Designing a minibinder against a bacterial Hsp90 activator homologue

A tryptophan sits on a β-strand of the target, with leucines and glutamates nearby. The target is a bacterial Activator of Hsp90 ATPase homologue 1/2-like C-terminal domain-containing protein, and the binder has 64 residues and three helices. Every structure and binding outcome here comes from computation, not experiment.

Target sequence: MNDNVPEVSTTMVVSQMLIRKPVAEVFEAIVNPEITTRFWFSRSSGRLEPGKKVRWDWEMFGVEDTLTVNEYEENARLLIEWESDPTLVEWQFESRDADSTLVTVLNWGFLGTCEEVLPHTVASKGGYTIVLAGLKAWLEFGIELNLIRDQFPDGCPD

Starting binder: MSEEELFESRLEVLERLREKVAERRERGEKVGLANPDSPSFRFFAYLFFGGDVEAAEAYFARFR

Predicted structure:
Amino acid sequence: MNDNVPEVSTTMVVSQMLIRKPVAEVFEAIVNPEITTRFWFSRSSGRLEPGKKVRWDWEMFGVEDTLTVNEYEENARLLIEWESDPTLVEWQFESRDADSTLVTVLNWGFLGTCEEVLPHTVASKGGYTIVLAGLKAWLEFGIELNLIRDQFPDGCPD
Amino acid sequence: MSEEELFESRLEVLERLREKVAERRERGEKVGLANPDSPSFRFFAYLFFGGDVEAAEAYFARFR
């Protein structure tokens, strides 16, 4: 019964979306909560900044977590470490031309065996894909779709 | 960064994460999917179990 060492799955969940906006604008939308709250979480303790610990709240669900910005490459890359569900989220921003950016979100570091983490990885794929869709709608069309809230209209976790 | 350098960097990050989790568990914290007190656990209950927290707890308890 020696399970003192946490197992970490090798699974990497990849979600990707072309956003038809310049890379600086797309990157800013992720690091600036005045923009990010239009499509994702509802409240933040501050901007994402190198090495900073930031709290995000999804008030519509009564859920929060704290993240640390482990790596920050302006207009190019972020590595985020979640605290309560301690996985890693890597954001990559690739300028495809002056007016479009390919955003890639990699979620990895799931604790458990492949079987144990499967529900979490499915949730990750769905969740980050919906976030990217909301980002696209907001940046390209100025529309708040309420995708996060409307995914679970009967849910209000504490 | 080359693919090889990125791969090696991620392995280092995973090891650091593993060490942090081990330290937190040594202090008695419940860390990860099997933690019913985590904010993410209730989210999983809604996603996979239709809001049935008890069913989610029973399922994930198998992996603690």

Initially, binder helix 1 crosses that tryptophan, target Trp108, while helices 2 and 3 meet the target helix carrying Pro119. Each trial modifies the current lead, the best design so far, and is judged against it. Residues belong to the binder unless marked as the target's.

Trial 1. When Arg10Ile + Arg42Glu + Phe43Tyr is introduced, the predicted complex is weaker. In the starting design, which stays the current lead, Arg10 forms a salt bridge with target Glu90 and Phe43 touches target Phe152. Isoleucine cannot keep that bridge, but the variant cannot be placed reliably, so the cause is uncertain.

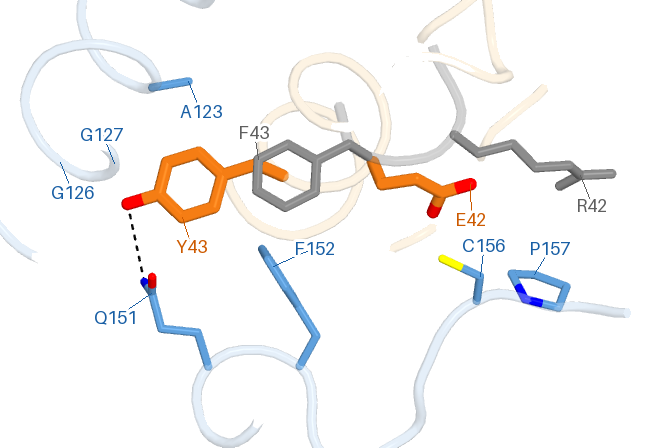
Phe43Tyr and Arg42Glu, with old side chains gray, new ones orange and target residues, including Gln151 and Phe152, blue. The close-ups each come from a single predicted structure, whose polar contacts are dashed; the text follows the consensus of the predictions, so the two can differ.

Trial 2. Within helix 2, Phe44Met leaves predicted affinity about the same and is not kept. Both side chains rest against target Pro119 and His120, suggesting that a flexible hydrophobic group can stand in for the ring.

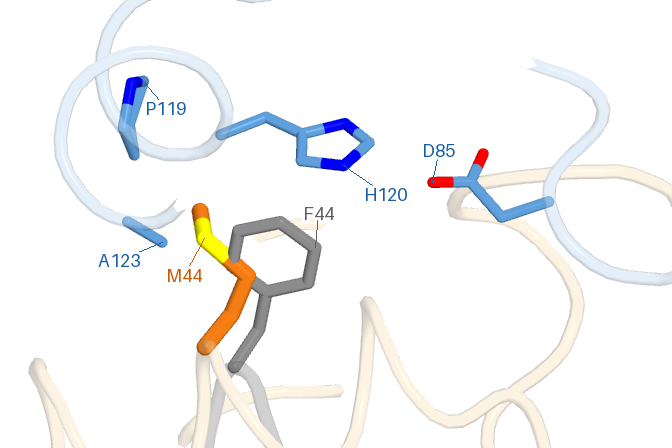
Phe44Met beside target Pro119, His120 and Ala123.

Trial 3. Arg10Phe + Arg25Lys + Arg42Tyr is evaluated, and the computed call is strongly unfavorable. No reliable arrangement of the complex emerges. Arg25 only grazes the target in the current lead and Arg42 has no steady partner, so suspicion falls on losing the Arg10 salt bridge.

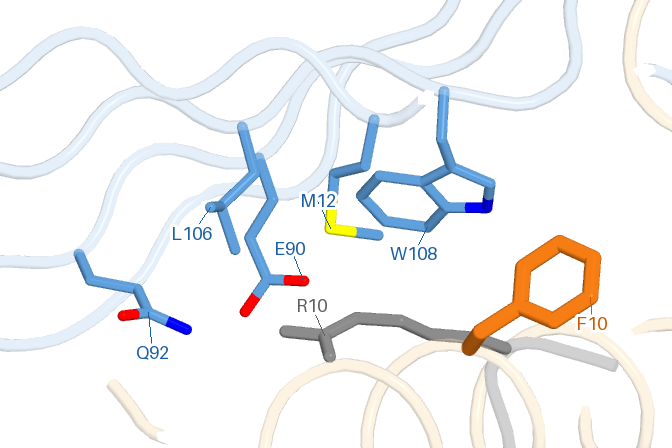
Arg10Phe beside target Met12, Glu90 and Trp108.

Trial 4. For Ala55Leu, predicted binding is on a par with the current lead. Neither residue makes lasting contact with the target from this helix 3 position, so the extra bulk apparently has little to offer. Alanine stays.

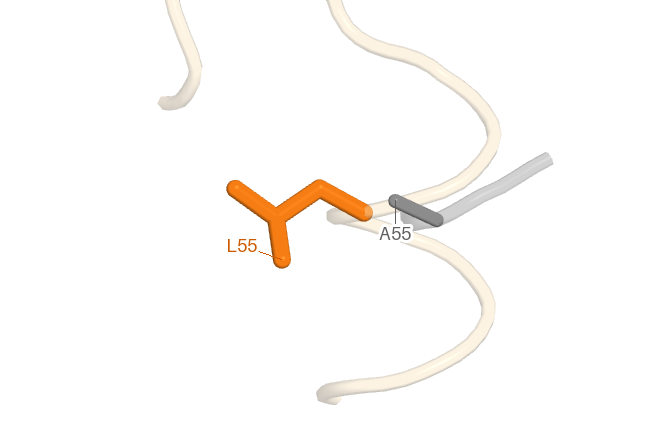
Ala55Leu, with no target residue close enough to draw.

Trial 5. When Val13Gln + Arg18Ile + Phe60Asn is introduced, the modelled complex is tighter, and all three carry forward. In helix 1, Gln13 keeps valine's contacts with target Leu79 and Leu88, leaves target Trp108 and adds hydrogen bonds to target Asn70 and Glu71. Ile18 loses target Val5, and Asn60 loses target Pro119. Glutamine's amide plausibly suits the polar rim of this hydrophobic patch, although its effect is not isolated.

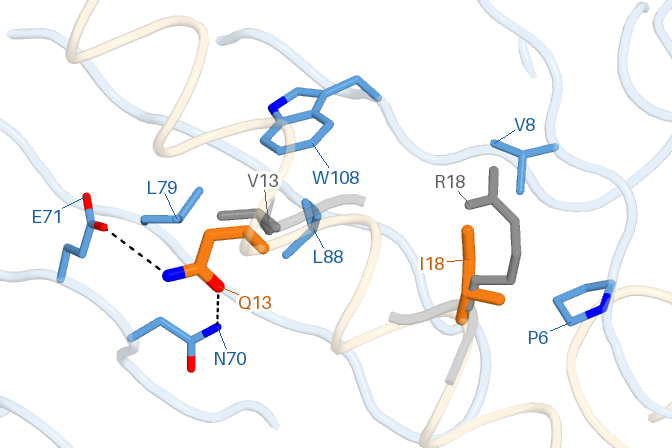
Val13Gln and Arg18Ile with target Pro6, Val8, Asn70, Glu71 and Leu79.

Trial 6. The Ile18Arg + Arg25Ser + Ala55Glu change decreases predicted affinity. Position 18 keeps target Val8 but loses target Pro6, Ser25 hydrogen-bonds to the backbone of target Asn4, and Glu55 finds no steady partner. Reduced packing or added negative charge facing an acidic target could be responsible.

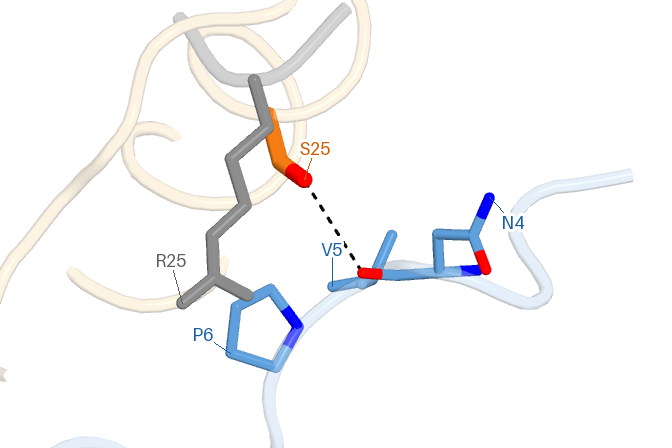
Arg25Ser beside target Asn4, Val5 and Pro6.

Trial 7. Ser40Tyr is evaluated, and the prediction is favorable, so it joins the current lead. In helix 2, tyrosine gives up serine's hydrogen bond to target Asp85 but lies against both that residue and target His120. The ring's broader surface may outweigh the lost bond in this setting.

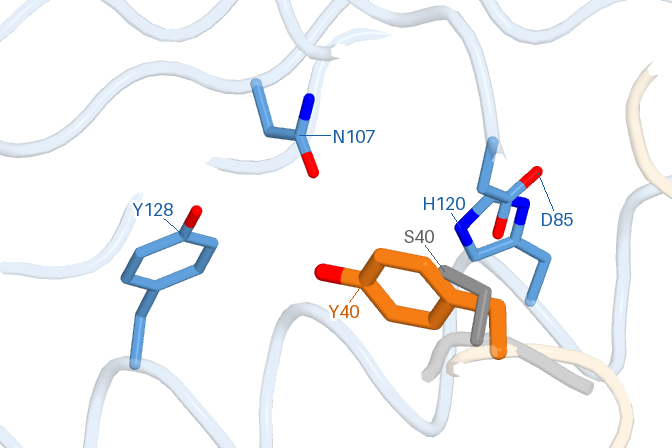
Ser40Tyr with target Asp85 and His120.

Trial 8. For Arg10Asp + Ile18Met + Phe63Glu, the result is a large loss in predicted binding, with no dependable placement on the target. Charge repulsion is a reasonable inference: one new acid replaces the partner of target Glu90, and the other replaces a ring lying against target Glu115 and Glu116.

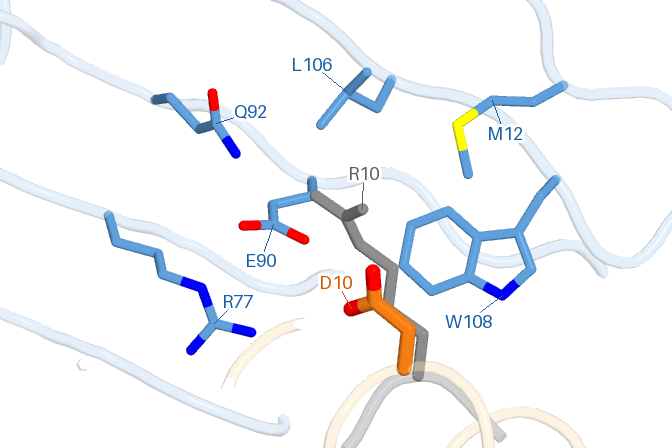
Arg10Asp near target Arg77, Glu90 and Trp108.

Trial 9. With Pro39Lys + Phe44Ala + Leu47Gln in helix 2, the predicted complex is tighter, and this becomes the current lead. Position 39 moves from target Asp65 to target Val63, and position 44 from target Pro119 to target His120. Gln47 keeps target Phe152 but loses target Ala123, while Phe41 gains target Asp85 and His120. The helix may settle better, but no single contact explains the gain.

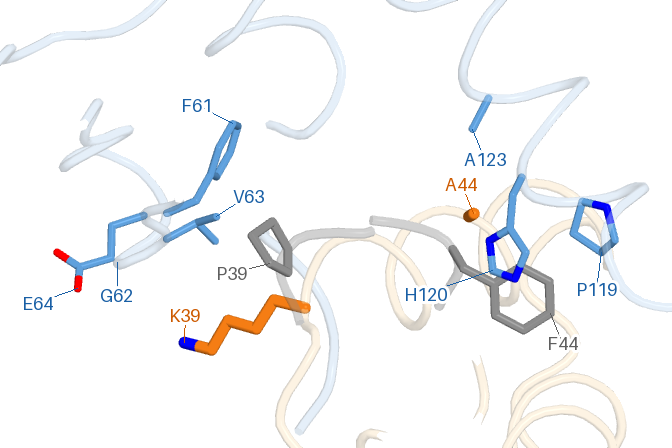
Pro39Lys and Phe44Ala with target Val63, Glu64, Pro119 and His120.

Trial 10. The Arg24Tyr + Ala44Gly + Phe63Val change sharply decreases predicted affinity. Tyr24 still hydrogen-bonds to target Glu83, where arginine holds the backbone, and Val63 still reaches target Glu116. However, Gly44 and Phe41 both lose target His120. Glycine may loosen helix 2, and removing a positive charge beside a glutamate may add to the cost.

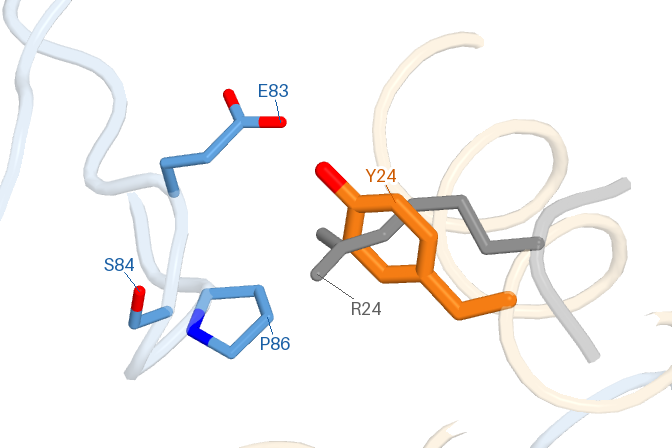
Arg24Tyr beside target Glu83, Ser84 and Pro86.

Trial 11. Phe43Tyr is evaluated alone, and the computed call is neutral, so phenylalanine stays. The ring keeps target Phe152 and Cys156 while losing target Phe61. This tolerance of a hydroxyl hints that the other substitutions caused the loss in trial 1, though the background differs.

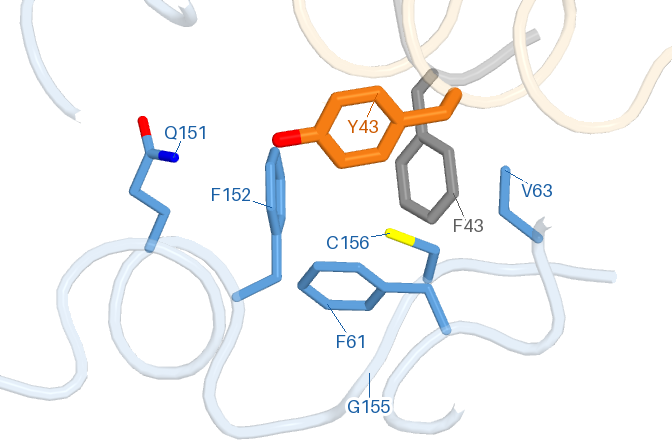
Phe43Tyr among target Phe61, Phe152 and Cys156.

Trial 12. For Ile18Arg + Tyr40Ser + Asn60Phe, predicted binding shows a large gain over the current lead, and these three returns to starting residues are kept. Arg18 adds a hydrogen bond to the backbone of target Pro6, Ser40 makes backbone-mediated hydrogen bonds with target Asp85, and Phe60 covers target Pro119, where asparagine has no steady contact. Lys39 also reaches target Trp58 and Asp65. Since tyrosine beats serine in trial 7, either the preference at position 40 depends on its neighbors or the other substitutions outweigh a cost there.

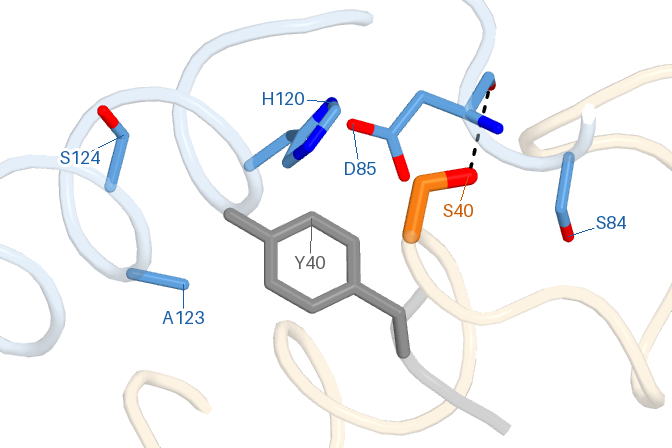
Tyr40Ser beside target Ser84, Asp85 and His120.

Trial 13. When Ala44Phe + Tyr46Arg + Gln47Leu is introduced, the modelled complex is much weaker. Leu47 loses glutamine's hydrogen bond to target Gln151 and its contacts with target Ala123 and Phe152. Arg46 also lets go of target Phe152, and Phe44 merely retains target Pro119. This end of helix 2 appears to lose its hold.

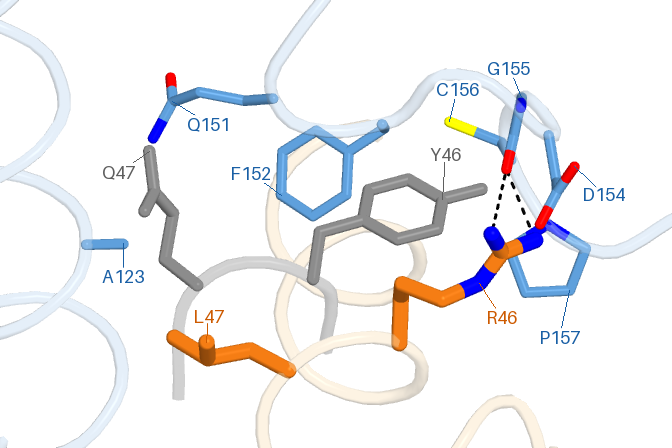
Tyr46Arg and Gln47Leu with target Gln151, Phe152 and Pro157.

Trial 14. The Ala34Asp + Lys39Arg + Gln47Glu change lowers predicted affinity. Arg39 preserves lysine's salt bridges to target Asp65 and Asp85 but loses target Val63. Glu47 keeps glutamine's contacts, and loop residue Asp34 has no steady partner. These modest differences do not clearly explain the loss.

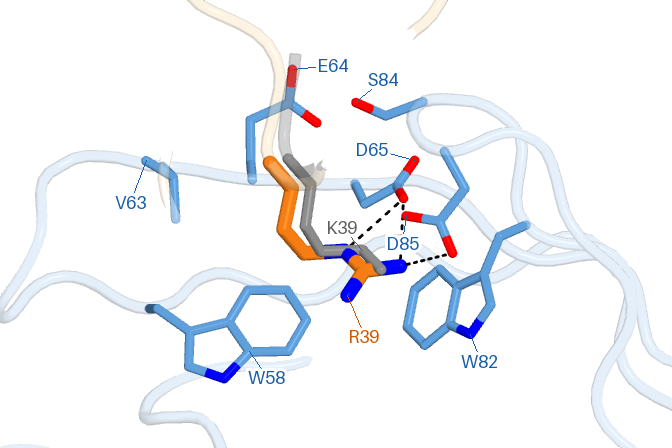
Lys39Arg among target Trp58, Asp65, Trp82 and Asp85.

Trial 15. Arg25Val + Lys39Val + Phe63Asn is evaluated, and the prediction is strongly unfavorable. Val39 still touches target Trp58 and Val63, but it is short and uncharged, and the salt bridges vanish. Asn63 loses target Glu115 and only brushes target Glu116, while Val25 trades target Asn4 for target Val5. The lost bridges and ring are both plausible causes.

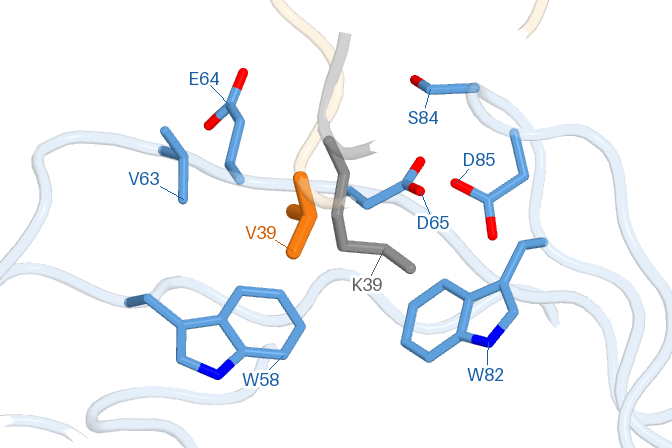
Lys39Val among target Trp58, Val63, Asp65 and Asp85.

Trial 16. For Gln13Glu + Gln47Glu + Phe48Tyr, the computed result is parity with the current lead, which stands. The glutamates preserve hydrogen bonds to target Asn70 and Gln151, and Tyr48 keeps target Pro119 and Val122. Similar shapes seem sufficient, even with Glu13 near the like charges of target Glu71 and Glu81.

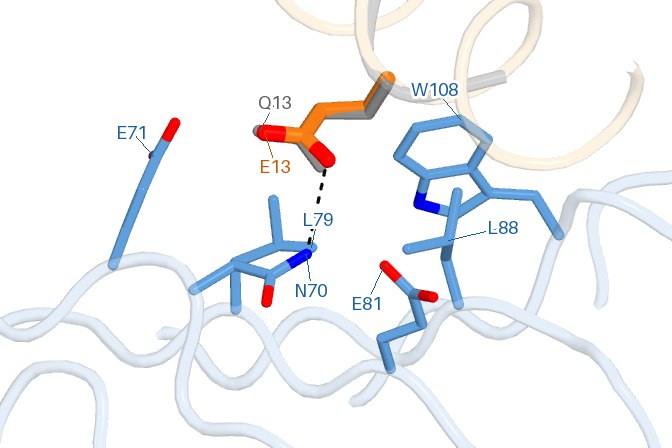
Gln13Glu near target Asn70, Glu71 and Glu81.

Trial 17. With Arg18Met + Val21Leu + Gln47Ala, the predicted complex is far weaker. Met18 cannot make arginine's hydrogen bond to the backbone of target Pro6, Ala47 loses target Gln151 and Ala123, and Leu21 exchanges target Pro6 and Leu111 for target Pro86. The whole binder also shifts, making individual effects hard to separate.

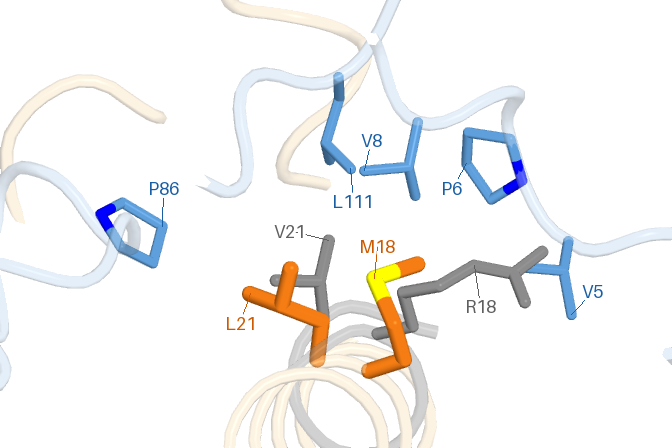
Arg18Met and Val21Leu with target Pro6, Val8, Pro86 and Leu111.

Trial 18. Within helix 1, Arg25Trp decreases predicted affinity. Arginine touches only target Asn4, whereas tryptophan also hydrogen-bonds to its backbone and reaches target Val5 and Pro6. Yet Arg18 loses its hydrogen bond to target Pro6, and Leu33 leaves target Val117. The bulky ring may gain its contacts at the expense of better ones.

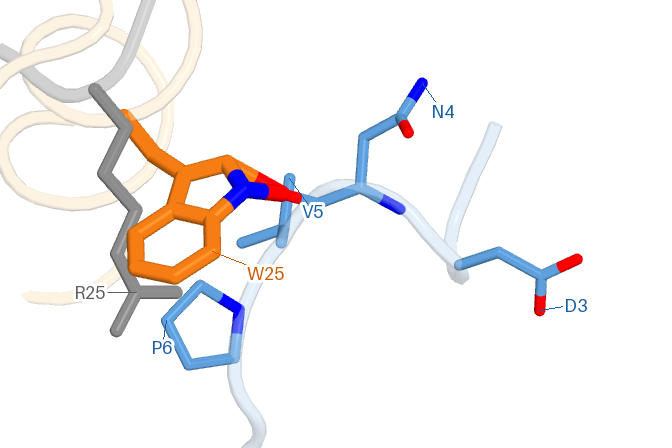
Arg25Trp beside target Asn4, Val5 and Pro6.

The best design comes from trial 12 and is predicted to bind far better than the start. Its net substitutions are Val13Gln + Pro39Lys + Phe44Ala + Leu47Gln.

Final binder: MSEEELFESRLEQLERLREKVAERRERGEKVGLANPDSKSFRFAAYQFFGGDVEAAEAYFARFR

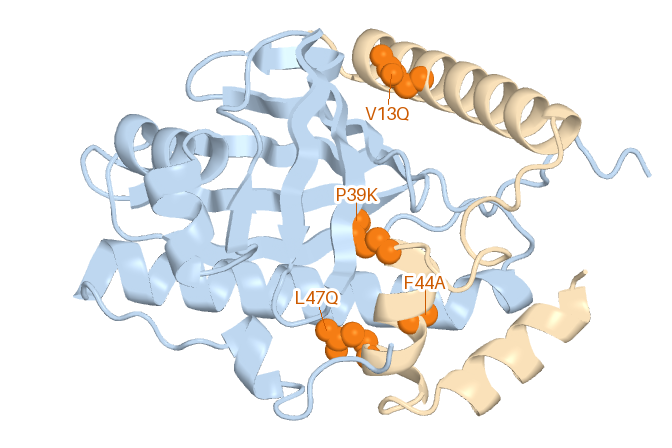
The final complex, with the target pale blue, the binder pale orange and side chains that differ from the start as orange spheres.

The predictions favor a binder that meets this target's acids with positive charges. On helix 1, Arg10 pairs with target Glu90, and Arg16 and Lys20 with target Glu81. On helix 2, Lys39 lies against target Trp58 and Trp82 while bridging target Asp65 and Asp85. Positions 13 and 47 appear to suit glutamine-sized hydrogen-bonding side chains, and Arg18 and Arg24 hold the target's backbone.

The favored packing uses aliphatic Leu17 and Val21 near target Leu111, aromatic Tyr46 against target Phe152, and the rings of Phe48, Phe60 and Phe63 along the target helix bearing Pro119. Small Ser40 and Ala44 fit the best combination.

The predictions discourage tryptophan at 25 and, less certainly because these substitutions come in groups, removing the charge at 10 or 39, losing the ring at 63, placing glycine at 44, or making 47 nonpolar once it reaches target Gln151.